# An antibody Fv against ClpS, one variant at a time

Target, the ATP-dependent Clp protease adaptor ClpS from Bacteria: MAAVSLHRASSAGRPETIDSSRRDFGWRTILFNCDCHSFQQVAFQLVKAIRCDFQRGLALANVVHLTGSATVFKGSRERCEAVSEVLGAIGLRVTVDQ

Starting antibody, heavy then light variable domain, with residues numbered sequentially along each chain: VH: QVQLQQSGPELVRPGASVKMSCKASGYTSPNNVIHWVKQRPGQALEWIGMIKLKSGKPTLNQKFRGKATLNVDKSSNTAYMQLSSLTSEDSAVYYCARKDALLIYWGQGTTLTVSS VL: DIQMTQSPASLSASVGETVTITCRASENIYDFLTWYQQKQGKSPQLLVYNADDLAEGVPSRFSGSGSGTQFSLKINSLQPEDFGGYFCQHLLKPPLTFGGGTKLEVK

In silico complex, binder last:
Amino acid sequence: MAAVSLHRASSAGRPETIDSSRRDFGWRTILFNCDCHSFQQVAFQLVKAIRCDFQRGLALANVVHLTGSATVFKGSRERCEAVSEVLGAIGLRVTVDQ
Amino acid sequence: QVQLQQSGPELVRPGASVKMSCKASGYTSPNNVIHWVKQRPGQALEWIGMIKLKSGKPTLNQKFRGKATLNVDKSSNTAYMQLSSLTSEDSAVYYCARKDALLIYWGQGTTLTVSS
Amino acid sequence: DIQMTQSPASLSASVGETVTITCRASENIYDFLTWYQQKQGKSPQLLVYNADDLAEGVPSRFSGSGSGTQFSLKINSLQPEDFGGYFCQHLLKPPLTFGGGTKLEVK
């Protein structure tokens, strides 16, 4: 697994805003709640996958727990799939979609 | 396509209780969370709480402890909210809302009128 | 509790104008902020999630920006259907509080 180090948060490094009618631009990695890991486990894996700081990882884990899901990364398909693979390695449920 | 259908309007007397429903139809994820929101006329929205459809585990705004109780019927994908010890301050439109990945769906609202 | 301070409370504008509505959070909420539109007598509808992501079907004249504690919703070239209510809400931790709202009225 190649390390992914380009983006730390979904709002940072977001591609140029596009017309909403072009919904197929940009790729996203979405993390879903499973109630099968501690917040700390999820946060550590997020630090590894998207190179965020630990506090950001905890915030994402909390949002996933509270609301069922969160977008954790935006980028190319290849990078989103790399993030998905790292998160999936400990059994987290993830999808990549555009 | 997911839709949220809420129960009809309620007219009740002070001191009574009311139970309203929010039924999710269409495909639903096992990680669905139903939120409940209060809106008095001309006022901002207030978050009451949320409940996970699969586990039935609620999280309640402390402001509504003792006022609101959240439950689910897992077999019918229906969330319920009971409001107790009703006063005129409880007269409002009550919405349910559901978050599904990137989307948030809202029910049509249930109007509660508490009148003597 | 995280306080959401939304401003202005009301705003008058003409079709074709550009307007900006702001929300300030009392503590860091990262980008966990949503914007909703609510027409008189109707349910809220999602406009923006994650601070700057447009919901499907929302016209590109809407844009969200900000992170941390300061957030904005901008509407370029107002259309007649854009008049109504606007609310922000944070989704970081309970209670998931809303801003006080902005009523956008035709001048």

Every structure and every binding effect described here is inferred by computation, not observed in an experiment.

## 1. Heavy Leu53 to Thr and light Tyr49 to Gln

The entry for heavy Leu53 to Thr with light Tyr49 to Gln lists their predicted effect on binding as favorable. This variant becomes the reference. Heavy residue 53, in CDR-H2, has no steady target contact before or after. Light Tyr49, a framework residue, hydrogen-bonds to target Arg28 in the starting design, and Gln49 does not. The modelled pose shifts, and light Asp53 now also lies against Arg28, while heavy Lys52 and Lys99 each lose a contact. The gain may come from the acidic Asp53 meeting the basic Arg28, though the two mutations cannot be separated.

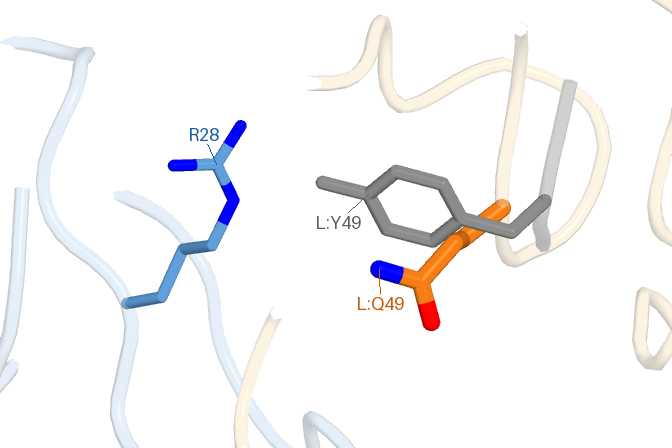
Close-up of the light Tyr49 to Gln mutation, with the old side chain gray, the new one orange and the target's Arg28 blue. Here and below, any dashes link polar atoms that lie close in one sampled model; some don't hold up in repeat predictions, and the text doesn't count them.

## 2. Heavy Asn31 to Leu and light Phe32 to Gln

In the presence of heavy Asn31 to Leu and light Phe32 to Gln, binding to the target appears diminished in the prediction, so the reference stays. In the reference, the side chain of heavy Asn31 (CDR-H1) hydrogen-bonds to the backbone of target Asn33 and rests on Cys34; Leu31 only grazes Asn33 and Arg93. Light Phe32 (CDR-L1) covers Ala59, Leu60 and Val63 on a target helix, where Gln32 makes slight contact with Leu60 and Val63 alone. A likely reason is that a polar side chain is a poor substitute for an aromatic ring on this greasy surface, but Leu31 may contribute too.

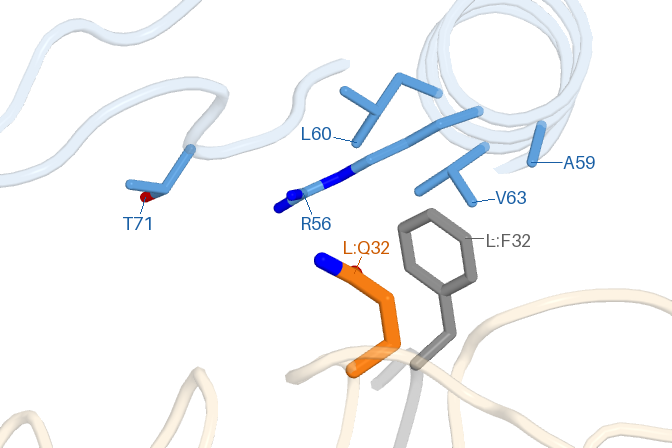
Close-up of the light Phe32 to Gln mutation, with the target's Arg56, Ala59, Leu60, Val63 and Thr71.

## 3. Light Asp52 to Arg and light Leu92 to Gly

Note: light Asp52 to Arg with light Leu92 to Gly is expected to leave the complex with the target about unchanged. The reference is kept. Asp52, in CDR-L2, forms a salt bridge with target Lys74, which Arg52, carrying the same charge as the lysine, gives up. Leu92, in CDR-L3, hydrogen-bonds to target Asn62 through its own backbone, and Gly92 does the same, presumably because that bond needs no side chain. Light Asp53 loses its contacts with Arg28, and heavy Ala101 leaves Phe32. Why these losses cost so little is not evident from the contacts.

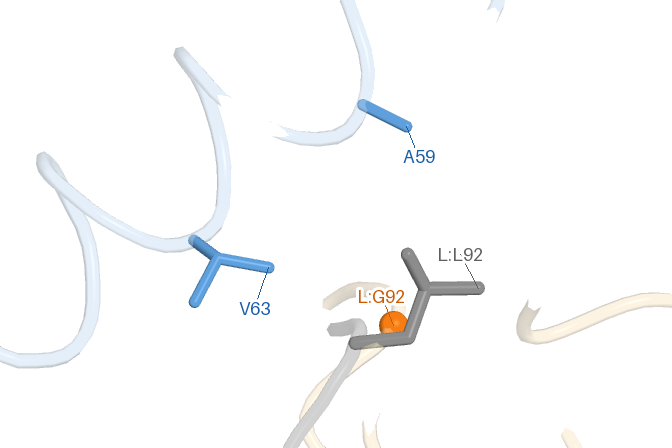
Close-up of the light Leu92 to Gly mutation, with the target's Ala59 and Val63.

## 4. Light Tyr30 to Arg and light Asp53 to Ser

The binder is changed by light Tyr30 to Arg and light Asp53 to Ser. What follows for predicted binding is a large impairment, and the reference stands. There, Tyr30 (CDR-L1) sits against target Ala59, and Asp53 (CDR-L2) forms salt bridges with both Arg28 and Lys74. For the variant, the model settles on no reliable placement, so its new contacts cannot be read. A plausible reason is charge: Ser53 cannot pair with the two basic target residues, and Arg30 adds a positive charge close to target Arg56.

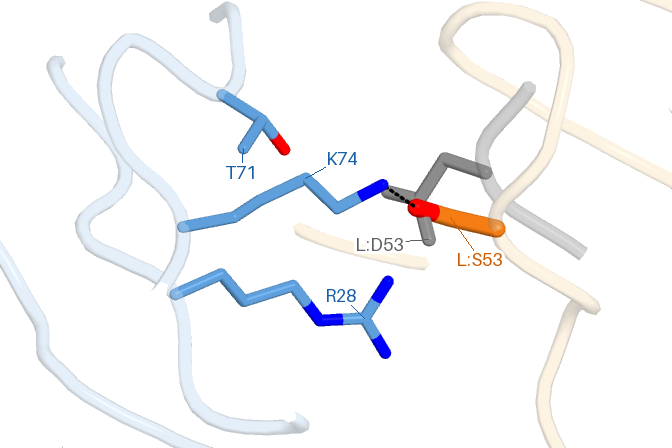
Close-up of the light Asp53 to Ser mutation, with the target's Arg28, Thr71 and Lys74.

## 5. Light Tyr30 to Arg and light Asp31 to Asn

Introduce light Tyr30 to Arg and light Asp31 to Asn, and what you get is a large predicted decline in binding. The reference is unchanged. Both residues lie in CDR-L1, over the target helix that carries Arg56 and Ala59. In the reference, Tyr30 rests on Ala59 and Asp31 forms a salt bridge with Arg56. Again no dependable pose emerges. The pair removes a negative charge facing Arg56 and adds a positive one nearby, which probably disfavors this patch; neither mutation is tested alone.

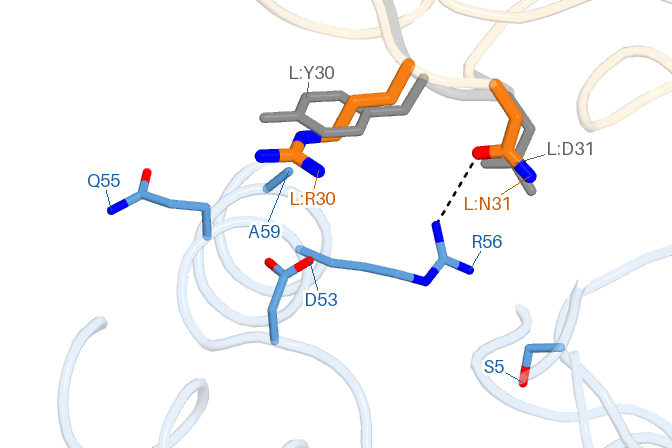
Close-up of the light Tyr30 to Arg and light Asp31 to Asn mutations, with the target's Ser5, Asp53, Gln55, Arg56 and Ala59.

## 6. Heavy Asn31 to Thr, heavy Leu102 to Lys and light Asp31 to Asn

The entry for heavy Asn31 to Thr, heavy Leu102 to Lys and light Asp31 to Asn lists their predicted effect on binding as about null, and none is carried forward. Heavy Thr31 loses the hydrogen bond to the backbone of target Asn33. Heavy Leu102, in CDR-H3, lies on target Arg28 and Ile30; Lys102 instead forms a salt bridge with target Asp97. Light Asn31 trades the salt bridge with Arg56 for a hydrogen bond. The new ionic pair may offset what is lost elsewhere, but the three effects cannot be told apart.

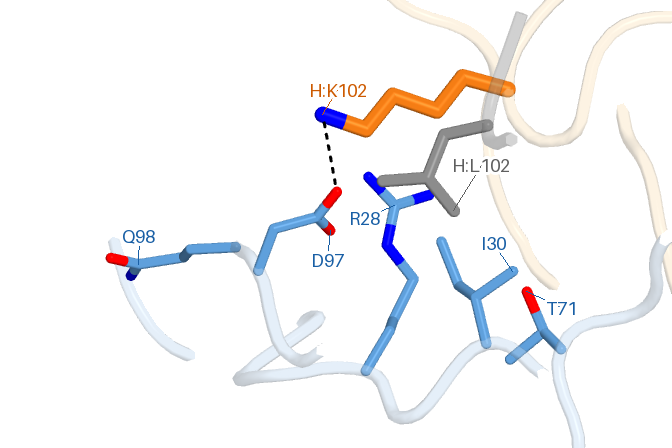
Close-up of the heavy Leu102 to Lys mutation, with the target's Arg28, Ile30, Thr71, Asp97 and Gln98.

## 7. Heavy Pro30 to Asn, heavy Asn32 to Asp and light Pro94 to Ala

In the presence of heavy Pro30 to Asn, heavy Asn32 to Asp and light Pro94 to Ala, binding to the target appears enhanced in the prediction. All three mutations enter the new reference. Heavy residues 30 and 32, in CDR-H1, have no steady target contact before or after. Light residue 94, in CDR-L3, sits against target Leu66 as proline and still does as alanine. Nearby, light Leu92 gains contact with Ala59, while light Asp53 no longer lies against Arg28. These modest changes do not clearly explain the gain.

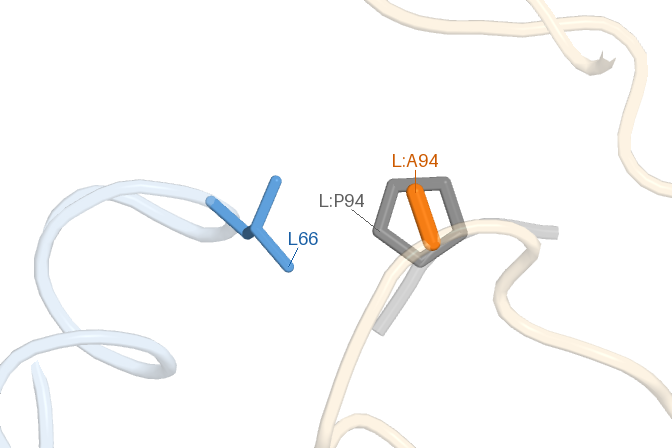
Close-up of the light Pro94 to Ala mutation, with the target's Leu66.

## 8. Heavy Lys99 to Gln and light Lys93 to Met

Note: heavy Lys99 to Gln with light Lys93 to Met is expected to weaken the complex with the target, and by a large margin. The reference remains. Heavy Lys99, in CDR-H3, hydrogen-bonds to target Thr67 and to the backbone of Ser69; Gln99 keeps only nonpolar contact with Thr67. Light residue 93, in CDR-L3, merely brushes Asn62 and Leu66 either way. Heavy Asn31 also loses its bond to Asn33, and light Asp53 its salt bridge with Arg28, though heavy Lys52 and Ala101 each gain a hydrogen bond. This mixed exchange does not account for so large a drop.

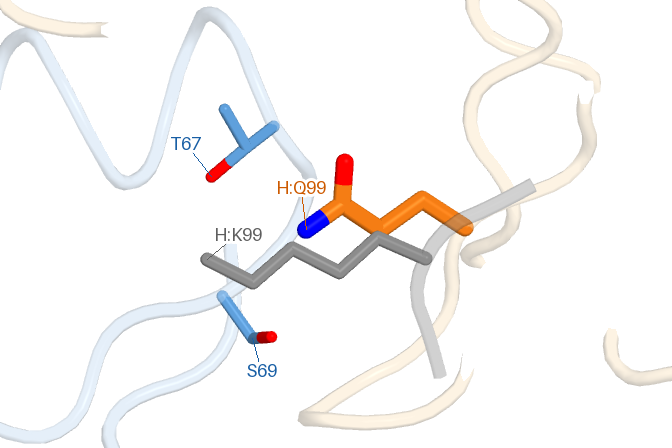
Close-up of the heavy Lys99 to Gln mutation, with the target's Thr67 and Ser69.

## 9. Light Tyr30 to Met and light Phe32 to Val

The binder is changed by light Tyr30 to Met and light Phe32 to Val. What follows for predicted binding is impairment, and the reference holds. Both sites are in CDR-L1. Met30 still touches target Arg56 and Ala59, as Tyr30 does. Phe32 spans Ala59, Leu60 and Val63, whereas Val32 reaches Val63 alone. The smaller side chain probably leaves part of this nonpolar helix surface uncovered, although the loss of the aromatic ring at position 30 could also matter.

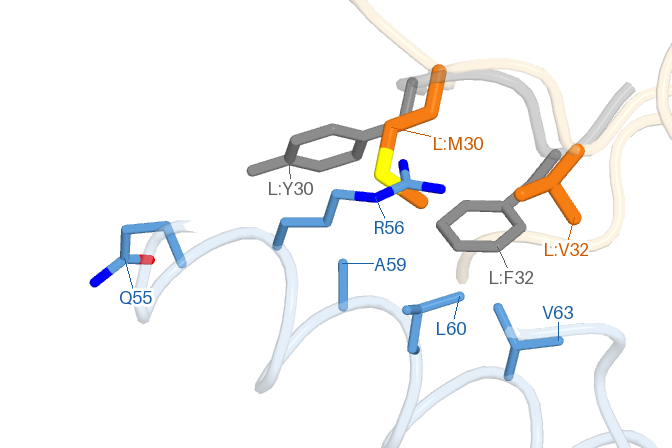
Close-up of the light Tyr30 to Met and light Phe32 to Val mutations, with the target's Gln55, Arg56, Ala59, Leu60 and Val63.

## 10. Light Phe32 to Ile and light Leu96 to Tyr

Introduce light Phe32 to Ile and light Leu96 to Tyr, and what you get is a large predicted decline in binding. Neither mutation is kept. Phe32 covers the same three target residues, Ala59, Leu60 and Val63. Leu96, in CDR-L3, has only faint contact with Leu66 and Thr67. The model finds no trustworthy arrangement for the variant. Ile32 is nonpolar but smaller than phenylalanine and not aromatic, which may matter here; the added bulk of Tyr96 is an equally open explanation.

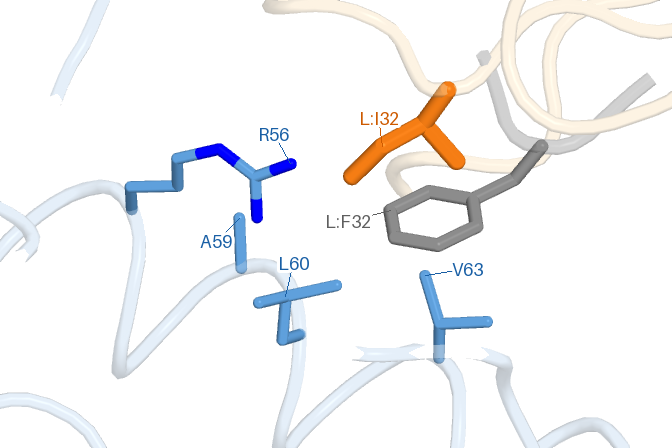
Close-up of the light Phe32 to Ile mutation, with the target's Arg56, Ala59, Leu60 and Val63.

## 11. Heavy Leu102 to Ala, light Tyr30 to Gly and light Asp31 to Lys

The entry for heavy Leu102 to Ala, light Tyr30 to Gly and light Asp31 to Lys lists their predicted effect on binding as strongly unfavorable. The reference stays. Heavy Ala102 hardly reaches target Arg28 and Ile30, which Leu102 covers. Light Gly30 loses Arg56 and Ala59, and light Lys31 loses the salt bridge with Arg56. Heavy Asp32 also ends up close to target Asp35, a residue of like charge. The likeliest reason is the combined loss of nonpolar cover and charge pairing, with no way to apportion it.

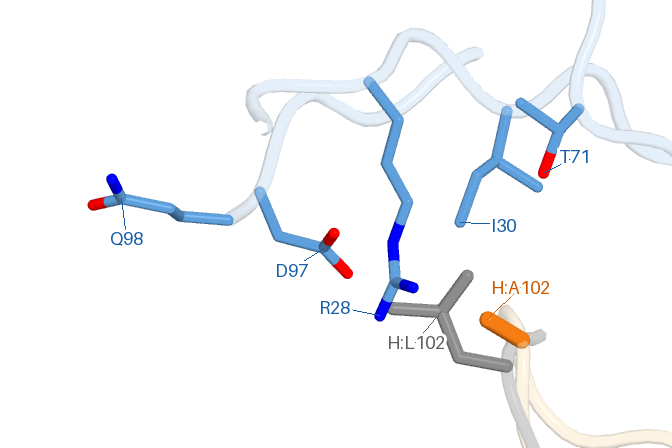
Close-up of the heavy Leu102 to Ala mutation, with the target's Arg28, Ile30, Thr71, Asp97 and Gln98.

## 12. Light Tyr30 to Trp and light Asp53 to Lys

In the presence of light Tyr30 to Trp and light Asp53 to Lys, binding to the target appears diminished in the prediction, and the reference is retained. Trp30 keeps the contacts of Tyr30 with target Arg56 and Ala59. Asp53 forms a salt bridge with Arg28 in the reference, while Lys53 has only a fleeting contact with Gln98. Reversing the charge beside a basic part of the target is the probable cause, though the larger ring at position 30 is not excluded.

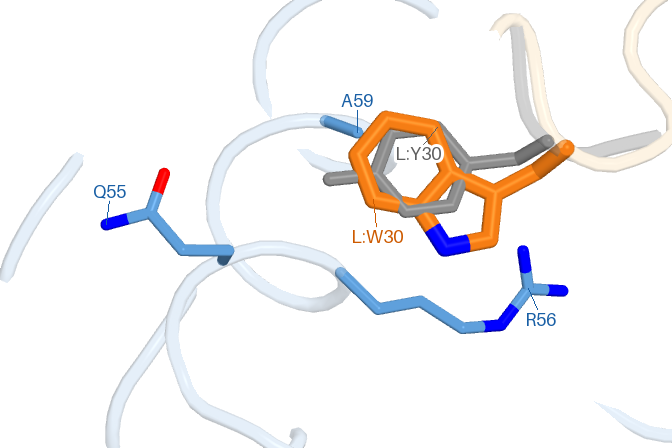
Close-up of the light Tyr30 to Trp mutation, with the target's Gln55, Arg56 and Ala59.

## 13. Heavy Leu102 to Met and light Tyr30 to Phe

Note: heavy Leu102 to Met with light Tyr30 to Phe is expected to leave the complex with the target about unchanged. The reference is not replaced. Met102 stays on target Arg28 and Ile30, as Leu102 does, and Phe30 stays on Arg56 and Ala59. Both mutations keep a sizeable nonpolar or aromatic side chain in place, which plausibly explains the even result. Phe30 also lacks the hydroxyl of tyrosine, so that group appears to contribute little.

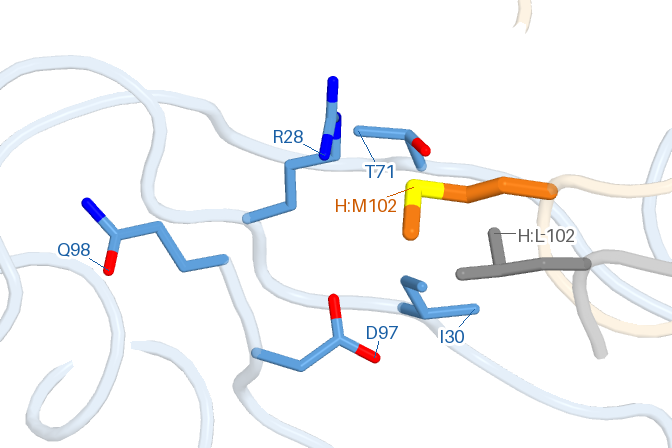
Close-up of the heavy Leu102 to Met mutation, with the target's Arg28, Ile30, Thr71, Asp97 and Gln98.

## 14. Heavy Lys99 to Ile and light Asp52 to Asn

The binder is changed by heavy Lys99 to Ile and light Asp52 to Asn. What follows for predicted binding is enhancement, and both mutations join the reference. Ile99 gives up the hydrogen bonds of Lys99 and only skims target Thr67, so losing those bonds cannot by itself explain the poor result of Gln99. Asn52 drops the salt bridge with Lys74. Meanwhile, the backbone of heavy Ala101 gains hydrogen bonds to Arg28 and Ser69, and its side chain meets Ser69. That closer fit of Ala101 may be what pays for the losses.

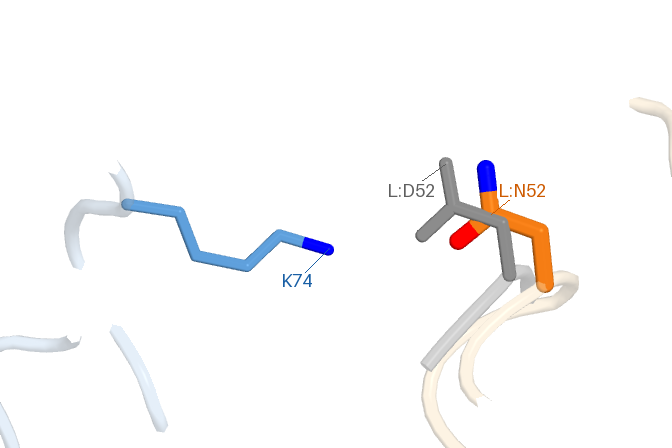
Close-up of the light Asp52 to Asn mutation, with the target's Lys74.

## 15. Heavy Ala101 to Leu, light Tyr30 to Ser and light Leu91 to Val

Introduce heavy Ala101 to Leu, light Tyr30 to Ser and light Leu91 to Val, and what you get is a large predicted decline in binding. The reference is kept. Heavy Leu101 touches target Ile30 and Phe32 but loses the backbone hydrogen bonds to Arg28 and Ser69. Light Ser30 swaps its predecessor's broad contact for a hydrogen bond to Arg56, and light residue 91, in CDR-L3, is marginal throughout. Heavy Leu102 and light Ala94 lose their contacts as well. The bulk of Leu101 may push the chain away from the target strands, though Ser30 is also a candidate.

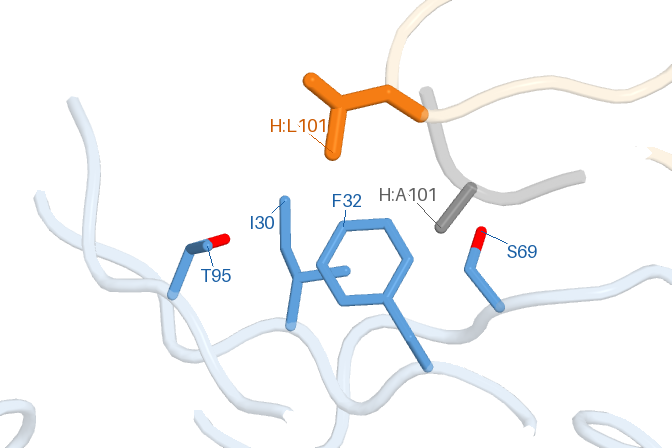
Close-up of the heavy Ala101 to Leu mutation, the old binder laid onto the new pose, with the target's Ile30, Phe32, Ser69 and Thr95.

## 16. Heavy Val33 to Glu and light Asp53 to Tyr

The entry for heavy Val33 to Glu and light Asp53 to Tyr lists their predicted effect on binding as strongly unfavorable, and the reference stands. Heavy Val33, in CDR-H1, rests on target Thr67, and light Asp53 now forms a salt bridge with Lys74. The model gives no reliable pose for the variant. Glu33 puts a charge where a small nonpolar side chain sits, and Tyr53 removes the charge that pairs with the lysine; either could be responsible.

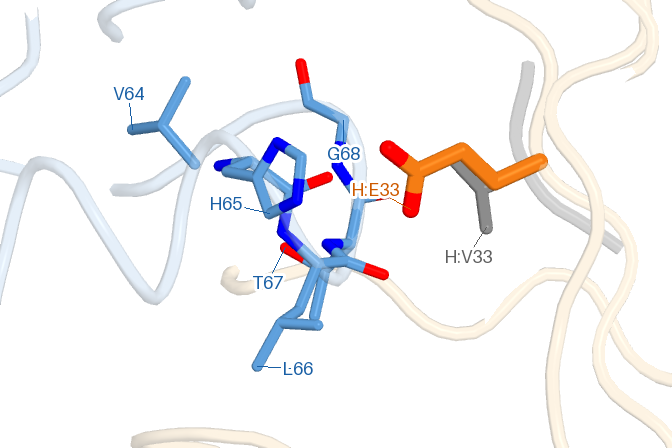
Close-up of the heavy Val33 to Glu mutation, the variant laid onto the earlier design's pose, with the target's Val64, His65, Leu66, Thr67 and Gly68.

## The final design

The best design is the variant from trial 14, which carries seven mutations and is predicted to bind far better than the starting antibody: VH: QVQLQQSGPELVRPGASVKMSCKASGYTSNNDVIHWVKQRPGQALEWIGMIKTKSGKPTLNQKFRGKATLNVDKSSNTAYMQLSSLTSEDSAVYYCARIDALLIYWGQGTTLTVSS VL: DIQMTQSPASLSASVGETVTITCRASENIYDFLTWYQQKQGKSPQLLVQNANDLAEGVPSRFSGSGSGTQFSLKINSLQPEDFGGYFCQHLLKAPLTFGGGTKLEVK

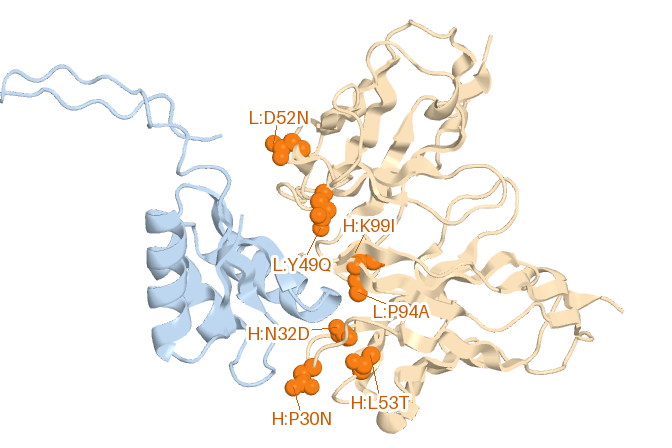
The whole final complex, with the target pale blue, the binder pale orange and the side chains that differ from the start shown as orange spheres.

## What this target wants from a binder

The predictions favor a light chain that covers the target helix around Arg56, Ala59, Leu60 and Val63. Light Phe32 is central: Gln, Val and Ile all accompany worse results, always with a second mutation. At light position 30, an aromatic side chain looks best. Phe is tolerated, while Arg, Gly, Ser and Met appear only in weaker variants, as does Trp, though beside a charge reversal at position 53.

Acidic side chains suit the basic residues. Light Asp53 faces Arg28 and Lys74, and Ser, Lys and Tyr there all come with losses. Light Asp31 pairs with Arg56; Asn is tolerated in one combination, but Lys is best avoided. Light Asp52 is less critical, since Asn sits in the best design.

On the heavy chain, the predictions favor a small residue at 101, close to the target strands, and a good-sized side chain at 102, where Met and Lys hold level but Ala accompanies a large loss. Val33 is best left nonpolar. Position 99 accepts Ile but not, it seems, Gln. Heavy Met50 on Leu66 and heavy Lys52, paired with Asp35 and His65, also belong to the final interface, though neither is varied here.

What to avoid, then, is added positive charge near Arg56, Arg28 and Lys74, and polar or undersized side chains over the nonpolar helix. Because every variant combines mutations, these remain leanings rather than rules.